# Nanobody variants against a bacterial carrier domain-containing protein

Target, a carrier domain-containing protein from bacteria: MTYSSEVPIERAGIIELITTSAQDVLQMRDGAGEQLPVLGEETRLIGQGAILDSLGLVSLIVEVEQRLSDELGINLILADERAMSQKRSPFRSIGALADYICDLIAEQGAHA

Starting nanobody, numbered sequentially along the chain: QLQLVESGGGLVQPGGSLRLSCEASGSVSSINGMAWYRQAPGKQRELVAWIFRGVFIDYADSVKGRFTISRDNAKNTVYLQMNSLRPEDTAIYYCAAETRRGSKLEPHWGKGTPVTVSS

Predicted complex (target, then binder):
């Protein structure tokens, strides 16, 4: 019996997971069309130029949490008082969210 | 067996205020967000205010600046403070609790509390 090797939990992998989730949320909304913008770590999630409205952002957060759990075995709560106490929002861009996720993952591993 | 009980509705003059409460009981640990919706006669139910995990808050444009949602962390209760009320705010107001089913938030509804704004 051969299992797929576990994918390393690296920043680039987290960015891909977030980006794919954002594309899925955009596809589900009217007006997304075939010409979706190219998404990357600089893509804004809140504020001026954000690709999603507030409900879309929460859909993205829930999707990302689900995929971290399902695909990587990582159980994180991304939207809580800790996230909101950050000096700069971890939800300002895909890259910022990825950095925040990586920080939370590293924190869980630090108990070893 | 999540249960939601709204209170605080009633009759109020234009320009007046009401405070709605919604207490959740039962399977409250599964709640990701709580929201207020309203349904006026002949209209579809619409989102009014929403709070996700106690930290993200949003409002319908029509109520922004007049309504405030808040949460009592100890009581699984959310409130809707409604100020500067207008006749178009007349509706049945429903509390909703959003629980997670996979990637989708699914609302669970209370029975509603009527609000009438009339001169």
């Amino acid at each position: 019996m051969t299992y797929s090797s576990e994918v390393p939990i690296e920043r680039a992998g987290i960015i891909e997971l977030i980006t794919t989730s954002a594309q899925d949320v955009l596809q589900m909304r009217d007006g997304a069309g075939e010409q979706l913008p190219v998404l990357g770590e600089e893509t804004r999630l809140i504020g001026q130029g954000a690709i999603l409205d507030s409900l879309g952002l929460v859909s993205l957060i829930v999707e990302v949490e689900q995929r971290l759990s399902d695909e990587l075995g990582i159980n994180l709560i991304l939207a809580d008082e800790r996230a909101m106490s950050q000096k700069r929002s971890p939800f300002r861009s895909i890259g910022a969210l990825a950095d925040y996720i990586c920080d939370l993952i590293a924190e869980q591993g630090a108990h070893a | 067996q999540l249960q939601l009980v709204e209170s605080g509705g009633g009759l109020v003059q234009p320009g007046g205020s009401l405070r709605l409460s919604c207490e959740a009981s039962g399977s409250v640990s599964s709640i990701n967000g709580m929201a207020w919706y309203r349904q006026a006669p002949g209209k579809q139910r619409e989102l009014v205010a929403w709070i996700f995990r106690g930290v993200f808050i949003d409002y319908a444009d029509s109520v922004k600046g007049r309504f405030t949602i808040s949460r009592d962390n100890a009581k699984n209760t959310v409130y809707l403070q409604m100020n500067s009320l207008r006749p178009e705010d007349t509706a049945i107001y429903y509390c909703a609790a959003e629980t997670r089913r996979g990637s989708k938030l699914e609302p669970h509804w209370g029975k509603g509390t009527p609000v009438t704004v009339s001169s």

All structures and outcomes here are computed predictions, and none comes from a measurement.

## Round 1

Outcome of leucine in place of Trp50 and tyrosine in place of Ser103 on the binder: a more stable predicted complex. Leu50 in CDR2 keeps the contacts with target Leu55 and Val58 and adds Ser54. In CDR3, position 103 loses its hydrogen bond to target Glu63 and only grazes Met28. The binder also shifts, and neither replacement can be credited alone. This variant becomes the parent, the design on which further replacements are made.

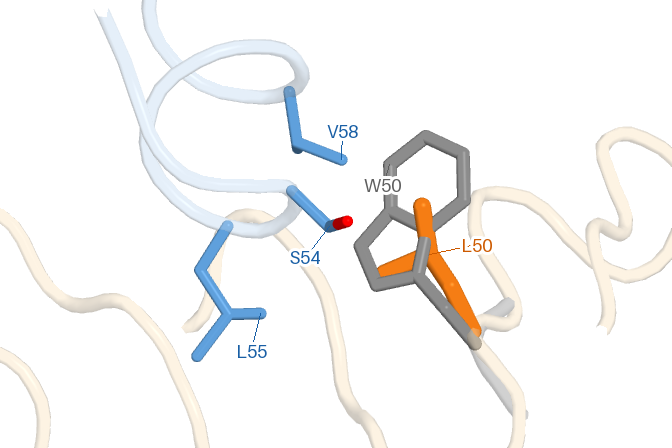
Leucine (orange) in place of Trp50 (gray, overlaid on the new pose), with target Ser54, Leu55 and Val58 in blue. Each close-up shows one of several predicted models, with close polar atoms joined by dashes; a bond that most other predictions lack is treated as absent in the text.

## Round 2

Tryptophan in place of Leu50, with tyrosine in place of Leu105, seems to hurt predicted binding badly. In the parent, Leu105 lies against target Val25, Met28 and Arg29 and shares a backbone hydrogen bond with Met28. The variant cannot be placed reliably, so crowding by the two larger rings is only a guess. The parent stays.

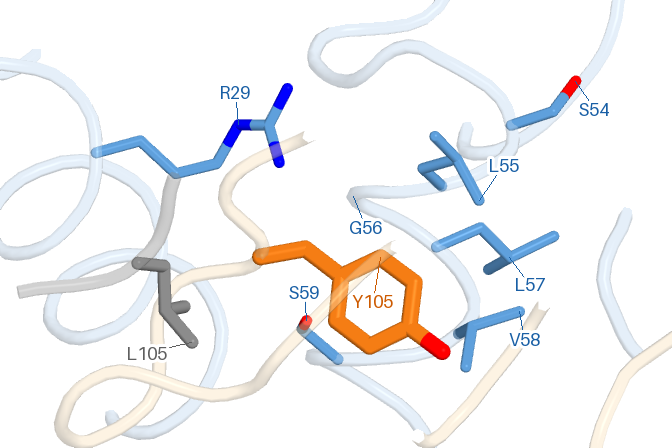
Tyrosine in place of Leu105, overlaid on the parent's pose near target Arg29, Leu55 and Ser59.

## Round 3

Versus the parent, the variant with serine in place of Asn32 is predicted to bind about equally well. The shorter CDR1 side chain loses a hydrogen bond to target Ser59, perhaps offset by new contacts from binder Asp58 and Arg100. Asn32 is retained.

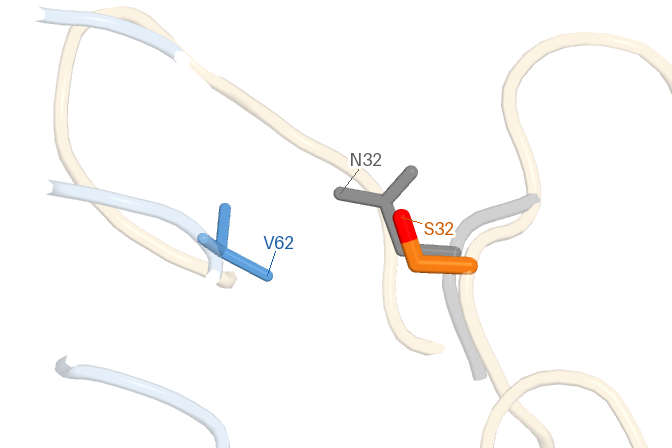
Serine in place of Asn32 near target Val62, with the parent overlaid on the new pose.

## Round 4

Isoleucine in place of Leu50 destabilizes the modelled complex. Leucine rests on target Ser54, Leu55 and Val58, whereas the variant has no dependable binding position. The two side chains are equal in size, which suggests that branching next to the backbone suits this spot poorly. Leu50 stays.

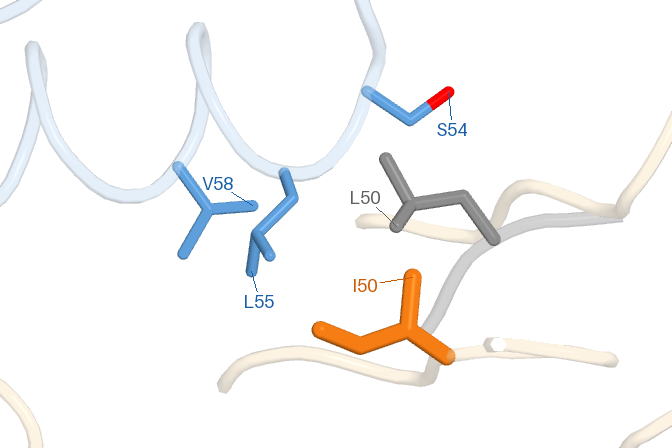
Isoleucine in place of Leu50, with target Ser54, Leu55 and Val58.

## Round 5

Leucine in place of Phe52, with histidine in place of Arg100, seems to do great harm to predicted binding. Phe52 covers the nonpolar target residues Val58, Val62 and Ala79, while Arg100 touches target Met28 and forms a salt bridge with Glu63. The variant's placement is uncertain, and losing either the broad ring or the charge could be responsible. Neither replacement is kept.

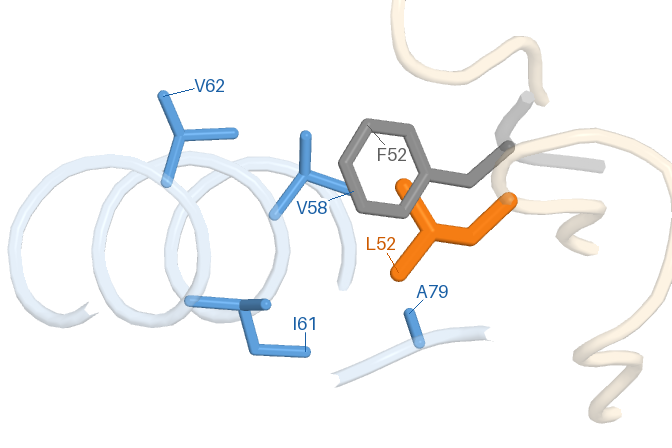
Leucine in place of Phe52, with target Val58, Ile61, Val62 and Ala79.

## Round 6

With tyrosine in place of Arg100, the variant is expected to bind more weakly than the parent. Tyrosine cannot reproduce the salt bridge to target Glu63, a plausible cause, although there is no trustworthy structure to check. Arg100 stays.

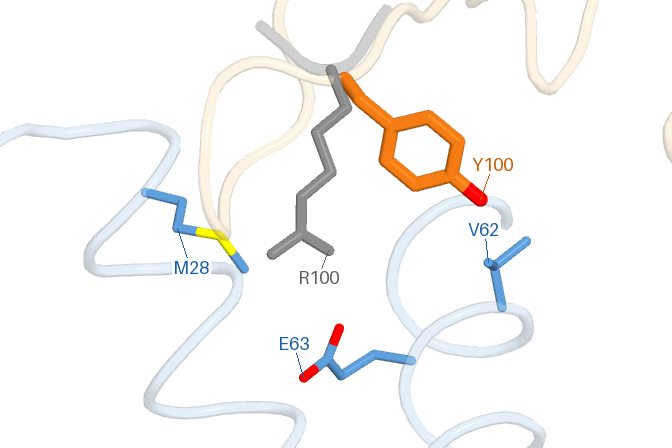
Tyrosine in place of Arg100, overlaid on the parent's pose beside target Met28, Val62 and Glu63.

## Round 7

Outcome of isoleucine in place of Phe56 and asparagine in place of Arg100: a less stable predicted complex. The pair removes a ring seated among target Ile61, Ala79, Met84 and Phe91, along with the charge facing Glu63. The new contacts are unresolved and the two effects cannot be separated. The parent is unchanged.

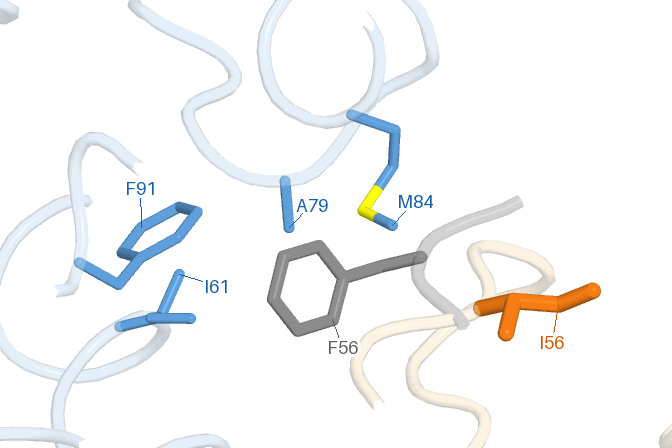
Isoleucine in place of Phe56, overlaid on the parent's pose among target Ile61, Ala79, Met84 and Phe91.

## Round 8

Arginine in place of Glu98 seems to hurt computed binding. This CDR3 glutamate pairs with target Arg29, touches Leu55 and hydrogen bonds to Ser59. Reversing its charge may turn attraction into repulsion, though the variant yields no reliable arrangement. The replacement is dropped.

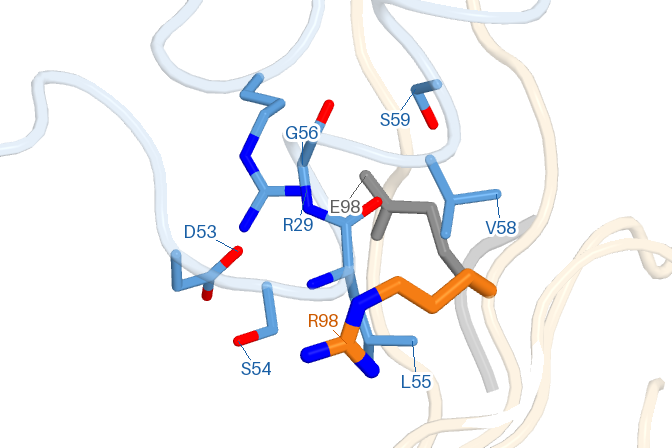
Arginine in place of Glu98, overlaid on the parent's pose near target Arg29, Leu55 and Ser59.

## Round 9

Against the parent, the variant with leucine in place of Gly33 is predicted to be the stronger binder. This CDR1 position only brushes target Leu55 and Val58 before and after, so the benefit may come from an accompanying shift of the binder. Binder Leu47, Val55 and Asp58 gain contact with target Leu55, Met84 and Ser54 respectively, while Leu50 leaves target Val58 and Phe56 leaves target Phe91. Leu33 is carried forward.

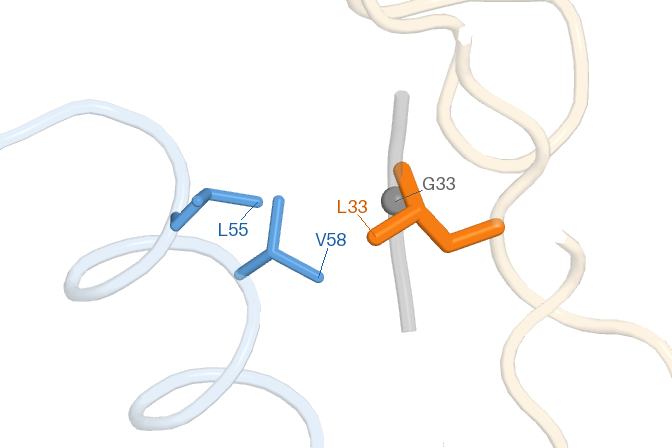
Leucine in place of Gly33, with target Leu55 and Val58.

## Round 10

Arginine in place of Tyr103, with aspartate in place of Glu106, destabilizes the predicted complex. In the current parent, Tyr103 lies along target Glu63, Gln66 and Arg67 and hydrogen bonds to Asp70. Arginine gains a salt bridge to target Glu63, but loses the other interactions and brings a positive charge close to Arg67, which may explain the result. Position 106 has no lasting contact in either form. Neither replacement is kept.

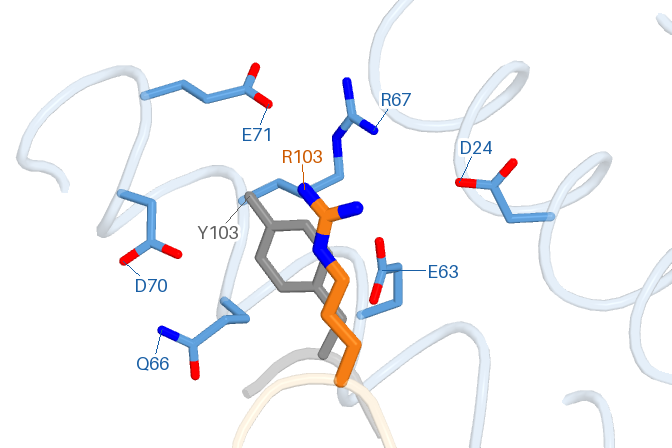
Arginine in place of Tyr103, with target Glu63, Gln66, Arg67 and Asp70.

## Round 11

Tryptophan in place of Val55 appears to hurt modelled binding. The CDR2 valine sits against target Asp80, Glu81 and Met84, and tryptophan loses the Glu81 contact despite its size. A compact side chain probably fits this partly acidic surface better. Val55 stays.

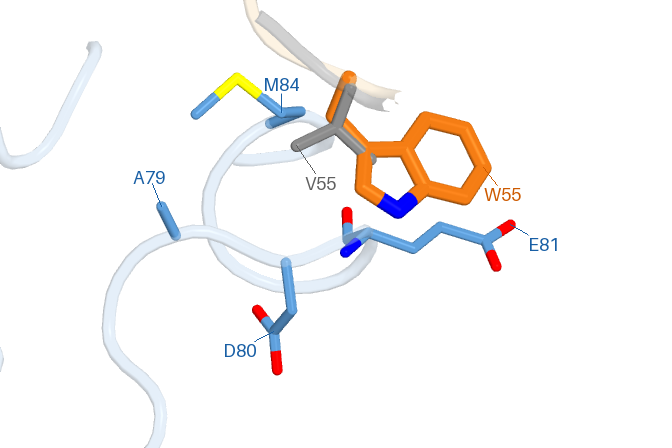
Tryptophan in place of Val55, with target Ala79, Asp80, Glu81 and Met84.

## Round 12

With methionine in place of Phe56, the variant is expected to bind more strongly than the parent. The ring touches target Ser54, Leu57 and Val58, whereas methionine keeps Leu57 and reaches Ile61 and Met84. Its flexible chain may follow this hydrophobic patch more closely. Binder Tyr103 also settles against target Asp70, and Lys104 gains a salt bridge to target Glu63. Met56 joins the parent.

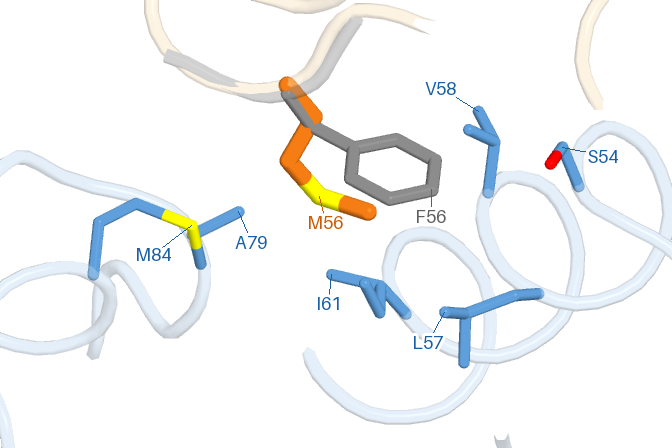
Methionine in place of Phe56, with target Leu57, Val58, Ile61 and Met84.

## Round 13

Outcome of tryptophan in place of Leu50: a less stable computed complex. Tryptophan keeps the contacts with target Ser54 and Leu55, adds Val58 and hydrogen bonds to Ser54. These gains do not explain the poorer result. Leu50 remains.

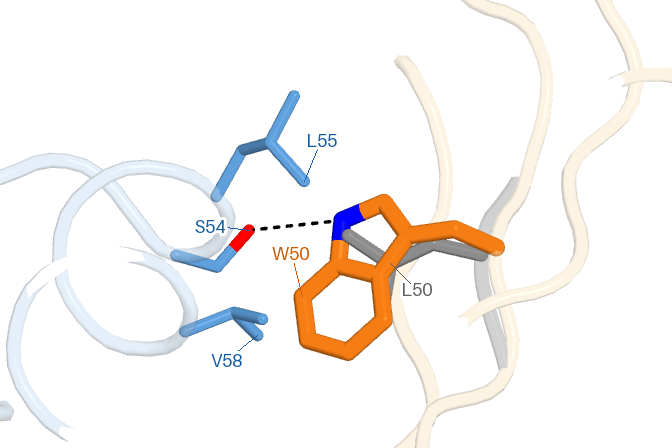
Tryptophan in place of Leu50, with target Ser54, Leu55 and Val58.

## Round 14

Tyrosine in place of Glu98, with arginine in place of Lys104, seems to help predicted binding. Glu98 has no persistent contact in this parent, while tyrosine lies against target Leu55. Arg104 stays on target Met28 but lacks lysine's salt bridge to Glu63.

Elsewhere, binder Leu33 and Leu105 gain contacts, while Leu47, Phe52 and Met56 lose some. Covering a nonpolar residue with a ring may be the benefit, but neither replacement is tested alone. Both are carried forward.

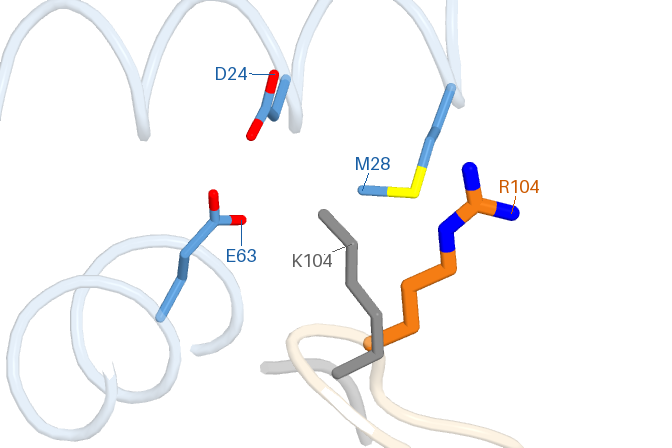
Arginine in place of Lys104, with target Asp24, Met28 and Glu63.

## Round 15

Versus the parent, the variant with tyrosine in place of Phe52 and glycine in place of Tyr103 is predicted to bind far more weakly. Tyr52 preserves the ring's contacts and adds a hydrogen bond to target Glu65. Gly103 gives up target Gln66, Arg67 and Asp70 and scarcely reaches Glu63. Binder Arg100 trades target Val62 for a salt bridge to Glu63. Losing Tyr103 looks the likelier cause, though Tyr52 may contribute. The parent stays.

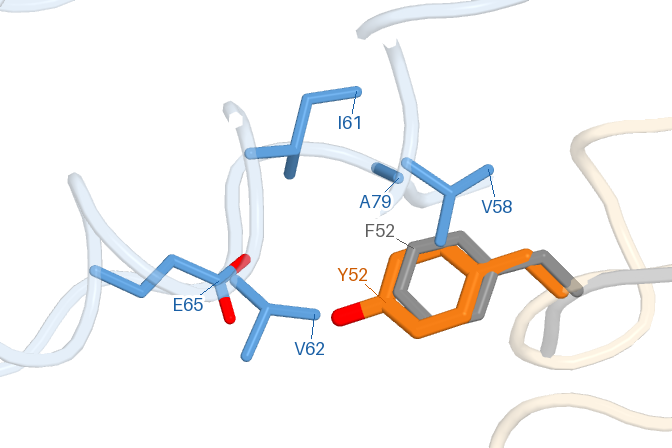
Tyrosine in place of Phe52, with target Val58, Val62, Glu65 and Ala79.

## Round 16

Tyrosine in place of Leu105 destabilizes the modelled complex. Leucine meets target Val58, Ser59 and Val62, and tyrosine exchanges Val62 for Leu55. Binder Tyr103 also loses target Gln66 and Arg67, and Leu50 loses target Ser54, suggesting that the larger ring disturbs the surrounding fit. Leu105 is retained.

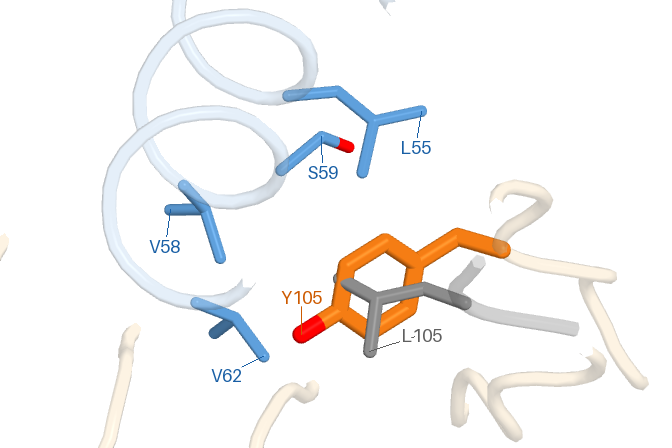
Tyrosine in place of Leu105, with target Leu55, Val58, Ser59 and Val62.

## Round 17

Threonine in place of Arg104 seems to make little difference to predicted binding. Both side chains rest on target Met28, so this contact apparently needs neither length nor positive charge. Arg104 stays.

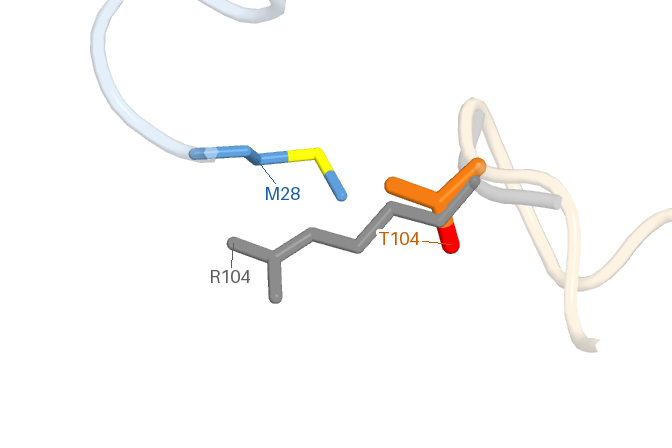
Threonine in place of Arg104, with target Met28.

## Best design

The round 14 variant ranks highest. It has a confidently modelled interface and is predicted to bind far better than the start, from which it differs by Leu33, Leu50, Met56, Tyr98, Tyr103 and Arg104.

Sequence: QLQLVESGGGLVQPGGSLRLSCEASGSVSSINLMAWYRQAPGKQRELVALIFRGVMIDYADSVKGRFTISRDNAKNTVYLQMNSLRPEDTAIYYCAAYTRRGYRLEPHWGKGTPVTVSS

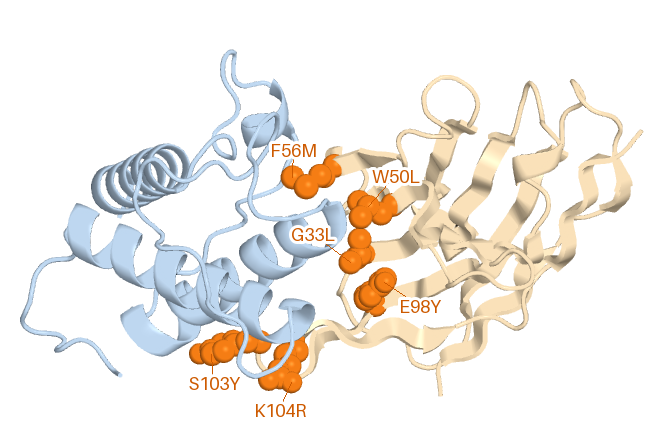
The whole final complex, with the target in pale blue, the binder in pale orange and side chains that differ from the start as orange spheres.

## What the target wants from a binder

The predictions favor hydrophobic cover for the target helix bearing Leu55, Val58, Ile61 and Val62. Binder Leu33, Leu50 and Leu105 supply medium-sized aliphatic chains, Phe52 and Tyr98 supply rings, and flexible Met56 extends to target Met84 and Phe91. Compact Val55 suits the neighbouring target surface at Asp80 and Glu81.

Around this core, the favored design places polar partners. Binder Tyr103 lies along the helix and hydrogen bonds to target Asp70, and Arg100 bonds to target Gln66. Binder Arg53 pairs with target Glu65 and Asp58 bonds to target Ser54, though neither is varied here. Binder positions 32 and 104 each tolerate a smaller polar residue.

The predictions disfavor tryptophan at binder positions 50 and 55, isoleucine at 50, and tyrosine at 100 and 105. They also disfavor arginine at 98, tested in a parent where that position faces target Arg29. Phe52 and Tyr103 are best kept, although the evidence for both comes from paired replacements. An added hydrogen bond or salt bridge is not enough to justify a replacement, since several variants gain one and are still predicted to bind more weakly.